Nanobody variants against acyl carrier protein

Target, acyl carrier protein: MGIEEERYDANLDRVKKIVCDRLELDEDEVTLTSLFHEEHGSDSLQSIEILAALEADFDIEIDQSQLPRMVNVKGVYEVVAETIGW

Starting nanobody, numbered sequentially along the chain: QVQLQESGGGLVQPGGSLRLSCAASGFISSRAILSWVRQAPGEGREWVSSIHVYNGSTYYADSVKGRFTIARDNVKNTLYLLMDSLKSDDTAVYYCAKNESPGPGGPGKRYWGQGTQVTVSS

In silico complex, binder last:
Amino acid sequence: MGIEEERYDANLDRVKKIVCDRLELDEDEVTLTSLFHEEHGSDSLQSIEILAALEADFDIEIDQSQLPRMVNVKGVYEVVAETIGW
Amino acid sequence: QVQLQESGGGLVQPGGSLRLSCAASGFISSRAILSWVRQAPGEGREWVSSIHVYNGSTYYADSVKGRFTIARDNVKNTLYLLMDSLKSDDTAVYYCAKNESPGPGGPGKRYWGQGTQVTVSS
Repeated sequence: MGIEEERYDANLDRVKKIVCDRLELDEDEVTLTSLFHEEHGSDSLQSIEILAALEADFDIEIDQSQLPRMVNVKGVYEVVAETIGW
Repeated sequence: QVQLQESGGGLVQPGGSLRLSCAASGFISSRAILSWVRQAPGEGREWVSSIHVYNGSTYYADSVKGRFTIARDNVKNTLYLLMDSLKSDDTAVYYCAKNESPGPGGPGKRYWGQGTQVTVSS
């Protein structure tokens, strides 16, 4: 992995840890693009819990309308990054 | 150590209203999410509504938006679900749940109440 990916990985790693904790998955089981519902069996309660945990950890507000984008780690990262201004 | 007790369920006609209560004994962290979840016979659980303790943000499943209102009384440490315009599809056991953000205890811990029955029938 390149140095730029390692710098981005700090924020991505933080997002991934929160997501995997809520989904009760090991980080090794989840890729950037693996779908939470279809591939990992998440439900709508877990989706709300992920959103709320991100809000608490990053001290931000995420509109519920963003949930359709938050279907994999990549989508969650993009929503958080856009909200904070990375 | 947190115990959750639901109440307020009952039999109601379609179009009617009902208020559910969930009394919490013990401390509720500002990092917690409080939720209502329902389960109809022979079906999986269905998330209904949540409120974030820290900022008071509320969230609703599409099936209940505009009909249900979640609210919290910080003084009484009680979670409410105000249900209006009830339909037969709303018949279920309603559980309140508390979930804390991830922390040293691994996955955030989720606590459940015993449930209260809501039956919508003419």

All structures and binding effects described here are computed predictions, not measurements.

1. What is the likely effect of G108S in the binder's CDR3 loop? Prediction: a gain in binding. Gly108 makes a backbone hydrogen bond to target Asp21, whereas serine rests against target Arg22, so a small side chain may improve the fit. Elsewhere, binder His52 gains contact with target Glu55, and binder Pro102 leaves Asp21. This design becomes the parent sequence, the base for further replacements.

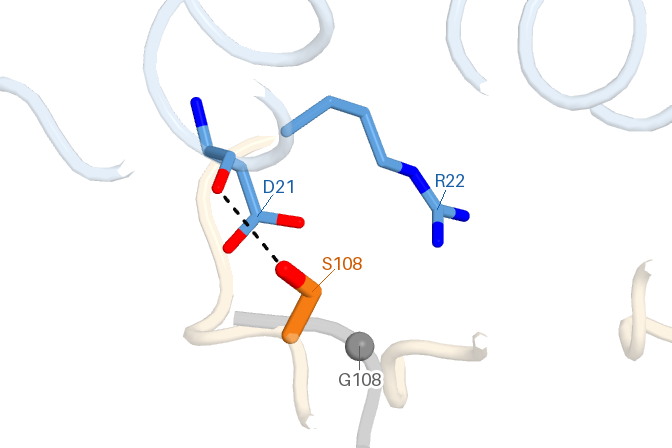
G108S beside target Asp21 and Arg22, with the old residue gray, the new one orange and target residues blue. In every panel, a dashed line is a polar contact in that particular model; the text follows the consensus of the predictions, so the two can differ.

2. Does the CDR3 variant with S101T, G105I and P107L bind less or more avidly than the parent sequence? Prediction: about equally avidly. Thr101 hydrogen-bonds to target Arg22, Ile105 meets target Arg14, and Leu107 grazes target Asp21. Binder Asn99 loses its hydrogen bond to Arg22, which may offset these additions. The parent sequence stays.

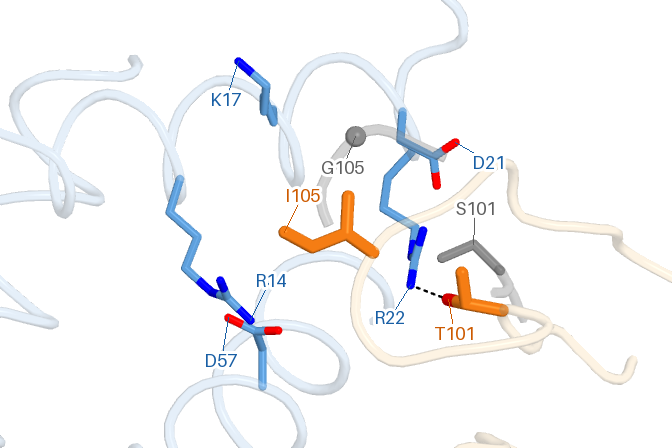
S101T and G105I with target Arg14, Lys17, Asp21 and Arg22.

3. Does R110Y in CDR3 make the binder less effective? Prediction: yes, less effective. Arg110 lies against target Leu45 and forms a salt bridge with target Glu49. Tyrosine cannot supply the positive charge, which may be why this design has no reliably modelled placement. Arginine is kept.

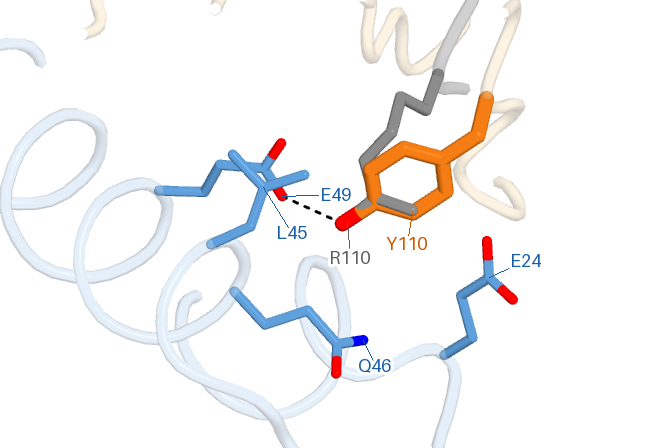
R110Y with target Glu24, Leu45, Gln46 and Glu49.

4. Do I33V, N55D and N99L, one in each CDR, do anything to binding? Prediction: yes, they weaken it greatly. In the parent sequence, Ile33 contacts target Glu49 and Ala52, Asn55 skims the surface, and Asn99 hydrogen-bonds to target Arg22. Leucine's side chain cannot make that bond, but the new complex is uncertain and no single replacement can be blamed. None is kept.

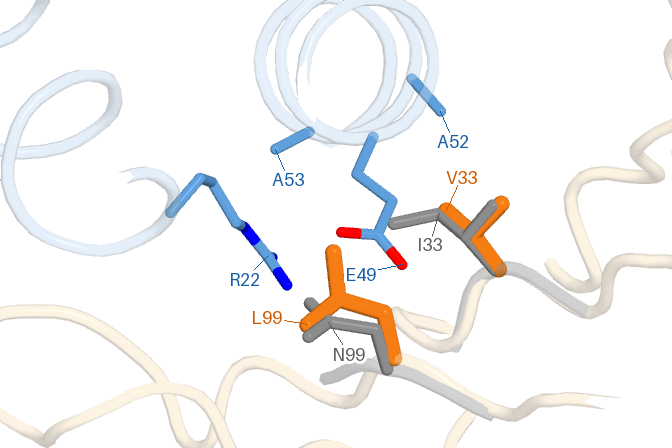
N99L and I33V laid onto the parent's pose, near target Arg22, Glu49, Ala52 and Ala53.

5. Do E100Q and G106V in CDR3 make a better or a worse binder? Prediction: a better binder. The old residues only brush the target, and neither new one holds a steady contact. Binder Arg31 gains a backbone hydrogen bond to target Arg22 and binder Tyr59 packs more broadly, while binder His52 and Tyr54 lose hydrogen bonds. Shedding a negative charge may suit this acidic target, though the cause is unresolved. Both replacements carry forward.

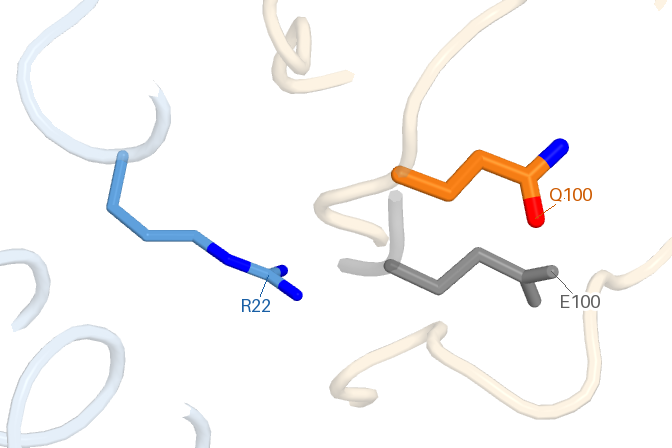
E100Q near target Arg22.

6. What is Y59F in CDR2 likely to do? Prediction: cause a large loss in binding. Tyr59 sits against target Ile48, Leu51, Ala52, Glu55 and Gln64, and hydrogen-bonds to Glu55. Phenylalanine retains the ring, yet the design cannot be placed with confidence, suggesting that the hydroxyl anchors the ring on this helical patch. Tyrosine stays.

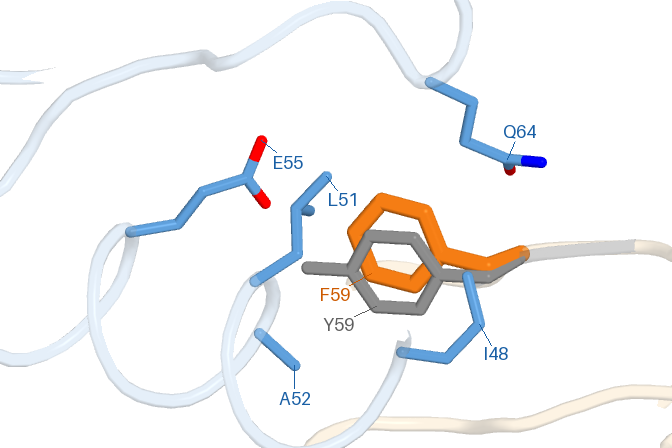
Y59F laid onto the parent's pose, among target Ile48, Leu51, Ala52, Glu55 and Gln64.

7. With R31S in CDR1 and N99F in CDR3, does the nanobody bind less or more avidly? Prediction: less avidly. Both old residues hydrogen-bond to target Arg22. Ser31 hardly reaches it, and Phe99 leans on Arg22 and target Glu49 without hydrogen bonding. Bulk seems a poor substitute for these polar contacts, although the replacements are not separated. Both are dropped.

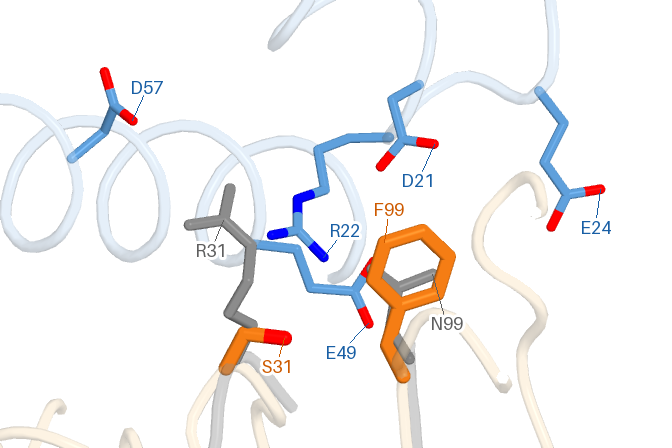
N99F and R31S with target Asp21, Arg22, Glu24 and Glu49.

8. Does the reversal S108G render the binder less effective? Prediction: yes, less effective. In the current parent sequence, the Ser108 side chain hydrogen-bonds to the backbone of target Asp21. Glycine can bond to Asp21 only through its own backbone and may also loosen CDR3. Serine remains, in agreement with design 1.

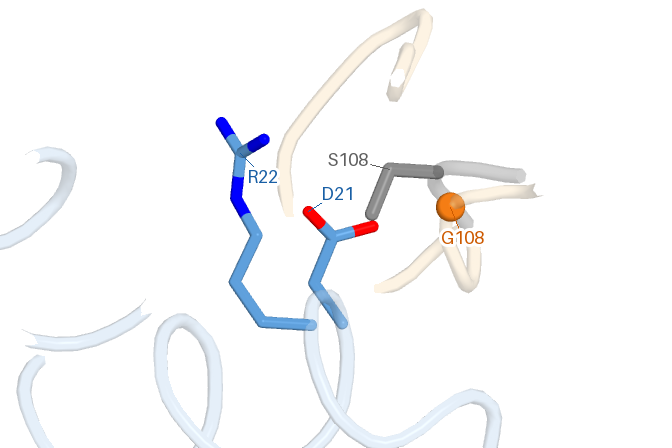
S108G beside target Asp21 and Arg22.

9. Does P107R in CDR3 affect binding at all? Prediction: yes, it strengthens it. Proline only grazes target Asp21, while arginine lies along target Asp21 and Glu24 and hydrogen-bonds to the backbone of target Leu25. Its longer reach toward this acidic loop probably helps. Arg107 joins the parent sequence.

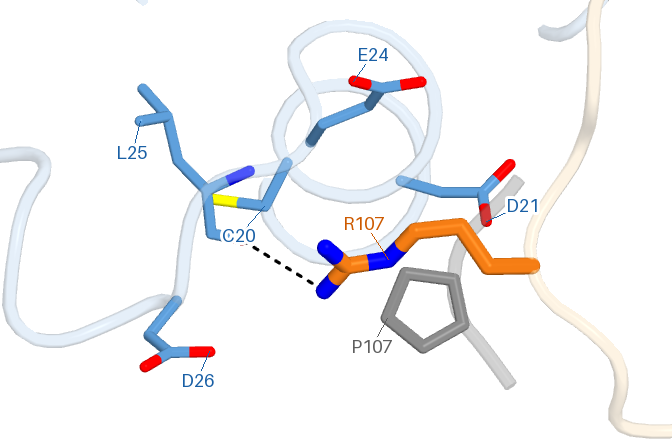
P107R with target Asp21, Glu24, Leu25 and Asp26.

10. Do R31Q in CDR1, S57A in CDR2 and R107F in CDR3 yield a better or a worse binder? Prediction: a better binder. Position 31 trades contacts with target Ala56 for a backbone hydrogen bond to target Arg22, and position 57 remains peripheral. Phe107 gives up arginine's hydrogen bond but covers target Glu24, Leu25 and Asp26, while binder Lys109 gains a salt bridge to Glu24. This design alone cannot apportion the credit, and all three carry forward.

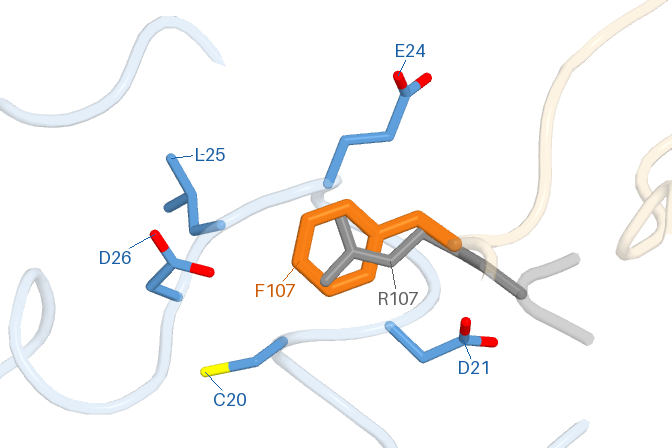
R107F with target Asp21, Glu24, Leu25 and Asp26.

11. What is the likely effect of N55M in CDR2 with K109N in CDR3? Prediction: a large loss in binding. Asn55 has only marginal contact with target Ala56, and Lys109 pairs with target Glu24. Losing a positive charge or adding a longer nonpolar side chain could matter, but the modelled complex is too uncertain to tell. Neither is kept.

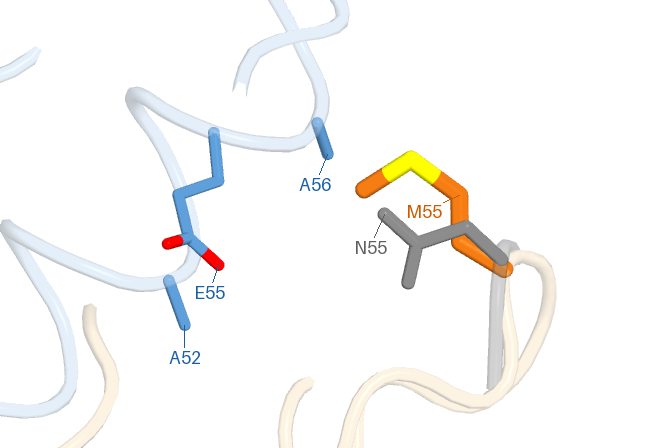
N55M laid onto the parent's pose, near target Ala52, Glu55 and Ala56.

12. Does a design with I33V, N55D and F107R bind less or more avidly than the parent sequence? Prediction: far less avidly. The nanobody adopts a different pose, in which position 33 leaves target Glu49, Ala52 and Ala53 for target Glu39. Asp55 finds no lasting partner, although Arg107 forms a salt bridge with target Asp21. A shorter side chain at 33 or added negative charge at 55 may disfavor the earlier pose. The parent sequence stands.

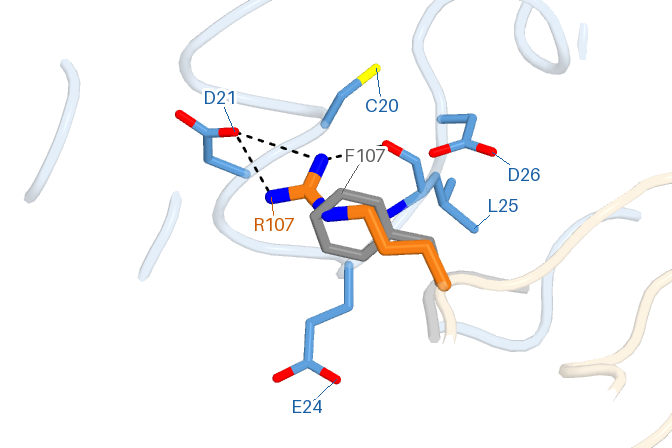
F107R with the old binder laid onto the new pose, near target Asp21, Glu24, Leu25 and Asp26.

13. Does F107R alone leave the binder less effective? Prediction: no, about equally effective. Arginine hydrogen-bonds to the backbone of target Leu25 and pairs with target Asp26, while binder Ser108 loses its packing against target Arg22 and binder Lys109 its salt bridge. This points to the other replacements for both the loss in design 12 and the gain in design 10. Phe107 stays.

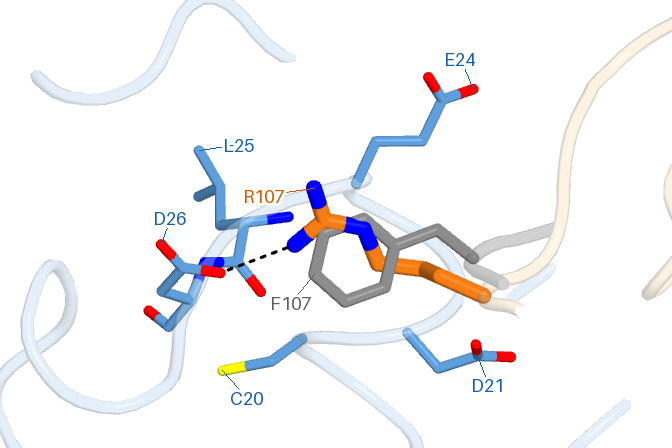
F107R with target Asp21, Glu24, Leu25 and Asp26.

14. Does V106R in CDR3 do anything to binding? Prediction: not really, it is neutral. Valine and arginine both merely brush target Asp21, so the added charge apparently finds no firm partner. Valine is retained.

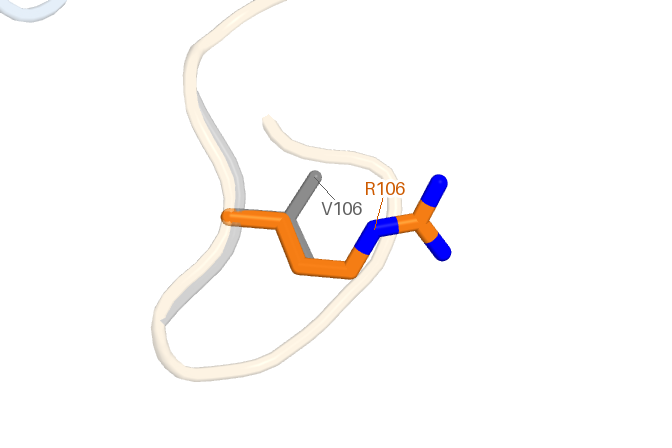
V106R, with no target residue close enough to be drawn.

15. Do I33V in CDR1 and S108R in CDR3 make this a better or a worse binder? Prediction: a much worse binder. Val33 still touches target Glu49 but loses target Ala52 and Ala53. Arg108 exchanges serine's hydrogen bonds to target Asp21 for a salt bridge, yet brings its charge close to the positive target Arg22. Binder Asn99 also loses a hydrogen bond to Arg22, and binder Trp47 leaves target Leu45. Either replacement could be responsible, and neither is kept.

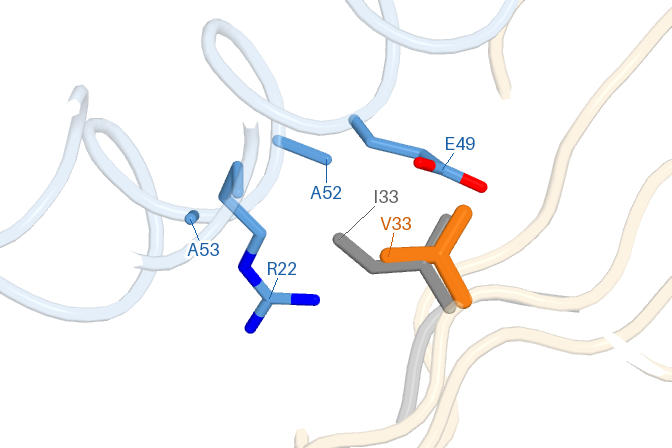
I33V with target Arg22, Glu49, Ala52 and Ala53.

16. What should we expect from F107L? Prediction: no real change in binding. Leucine still covers target Glu24 and Leu25 and meets target Asp21 in place of Asp26, so an aromatic ring seems unnecessary. Binder Ser108 and Lys109 lose the same contacts as in design 13. The parent sequence is unchanged.

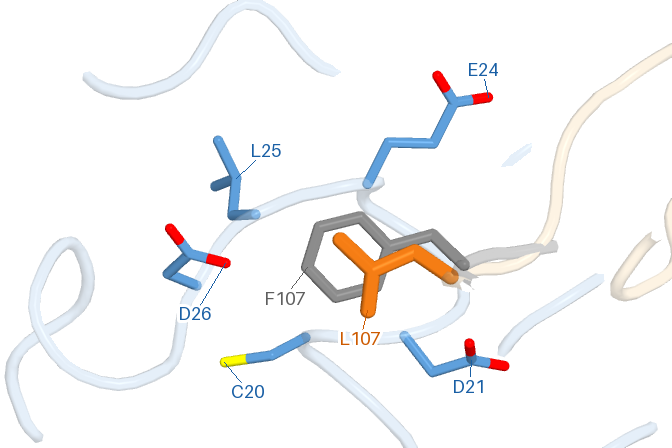
F107L with target Asp21, Glu24, Leu25 and Asp26.

17. Does the K109R variant bind less or more avidly? Prediction: about equally avidly. Lysine's salt bridge with target Glu24 gives way to a glancing contact. That bridge therefore seems dispensable, though the positive charge in CDR3 may still matter. Lysine stays.

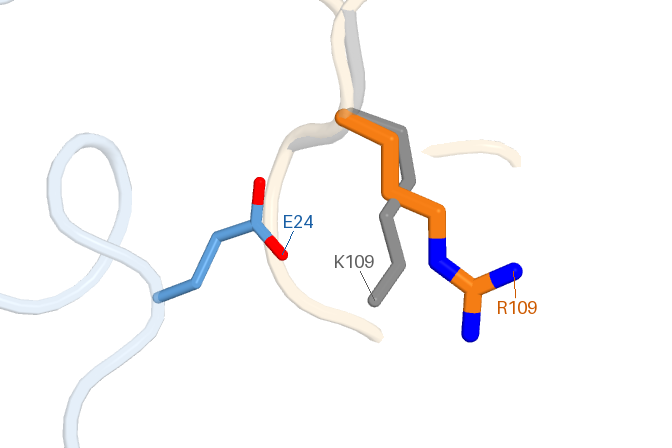
K109R near target Glu24.

The best overall is design 10, which has a confidently modelled interface and is predicted to bind far better than the start. It carries R31Q, S57A, E100Q, G106V, P107F and G108S.

Final sequence: QVQLQESGGGLVQPGGSLRLSCAASGFISSQAILSWVRQAPGEGREWVSSIHVYNGATYYADSVKGRFTIARDNVKNTLYLLMDSLKSDDTAVYYCAKNQSPGPGVFSKRYWGQGTQVTVSS

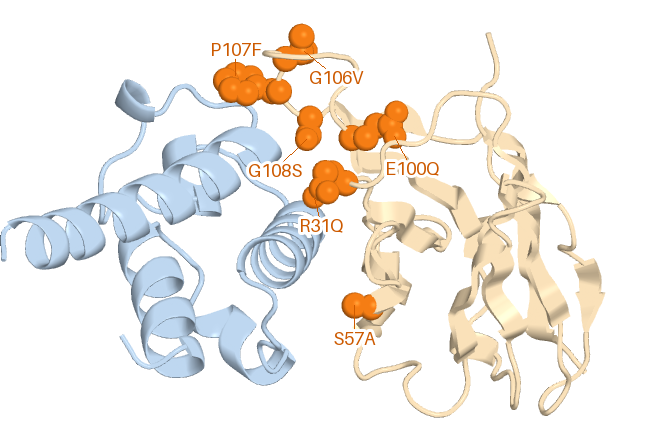
The final complex, with the target pale blue, the binder pale orange and side chains that differ from the start as orange spheres.

On the target's helical face, the predictions favor close packing supported by polar anchors. Binder Tyr59 offers a ring and a hydroxyl to target Glu55, and binder Arg110 pairs with target Asp43 and Glu49. Binder Ile33 covers target Ala52 and Ala53, while the binder's framework Val37, Trp47 and Trp112, never varied here, surround target Leu45.

Around target Asp21 and Arg22, the predictions favor compact hydrogen-bonding residues, namely binder Asn99 and Ser108. Binder position 107 suits a side chain that reaches the neighboring target loop, with phenylalanine, arginine and leucine faring similarly.

The predictions argue directly against Y59F, R110Y and glycine at binder position 108. They also disfavor designs containing I33V, S108R, K109N, aspartate or methionine at 55, or a nonpolar residue at 99, although these appear only in combination and their individual costs are unknown.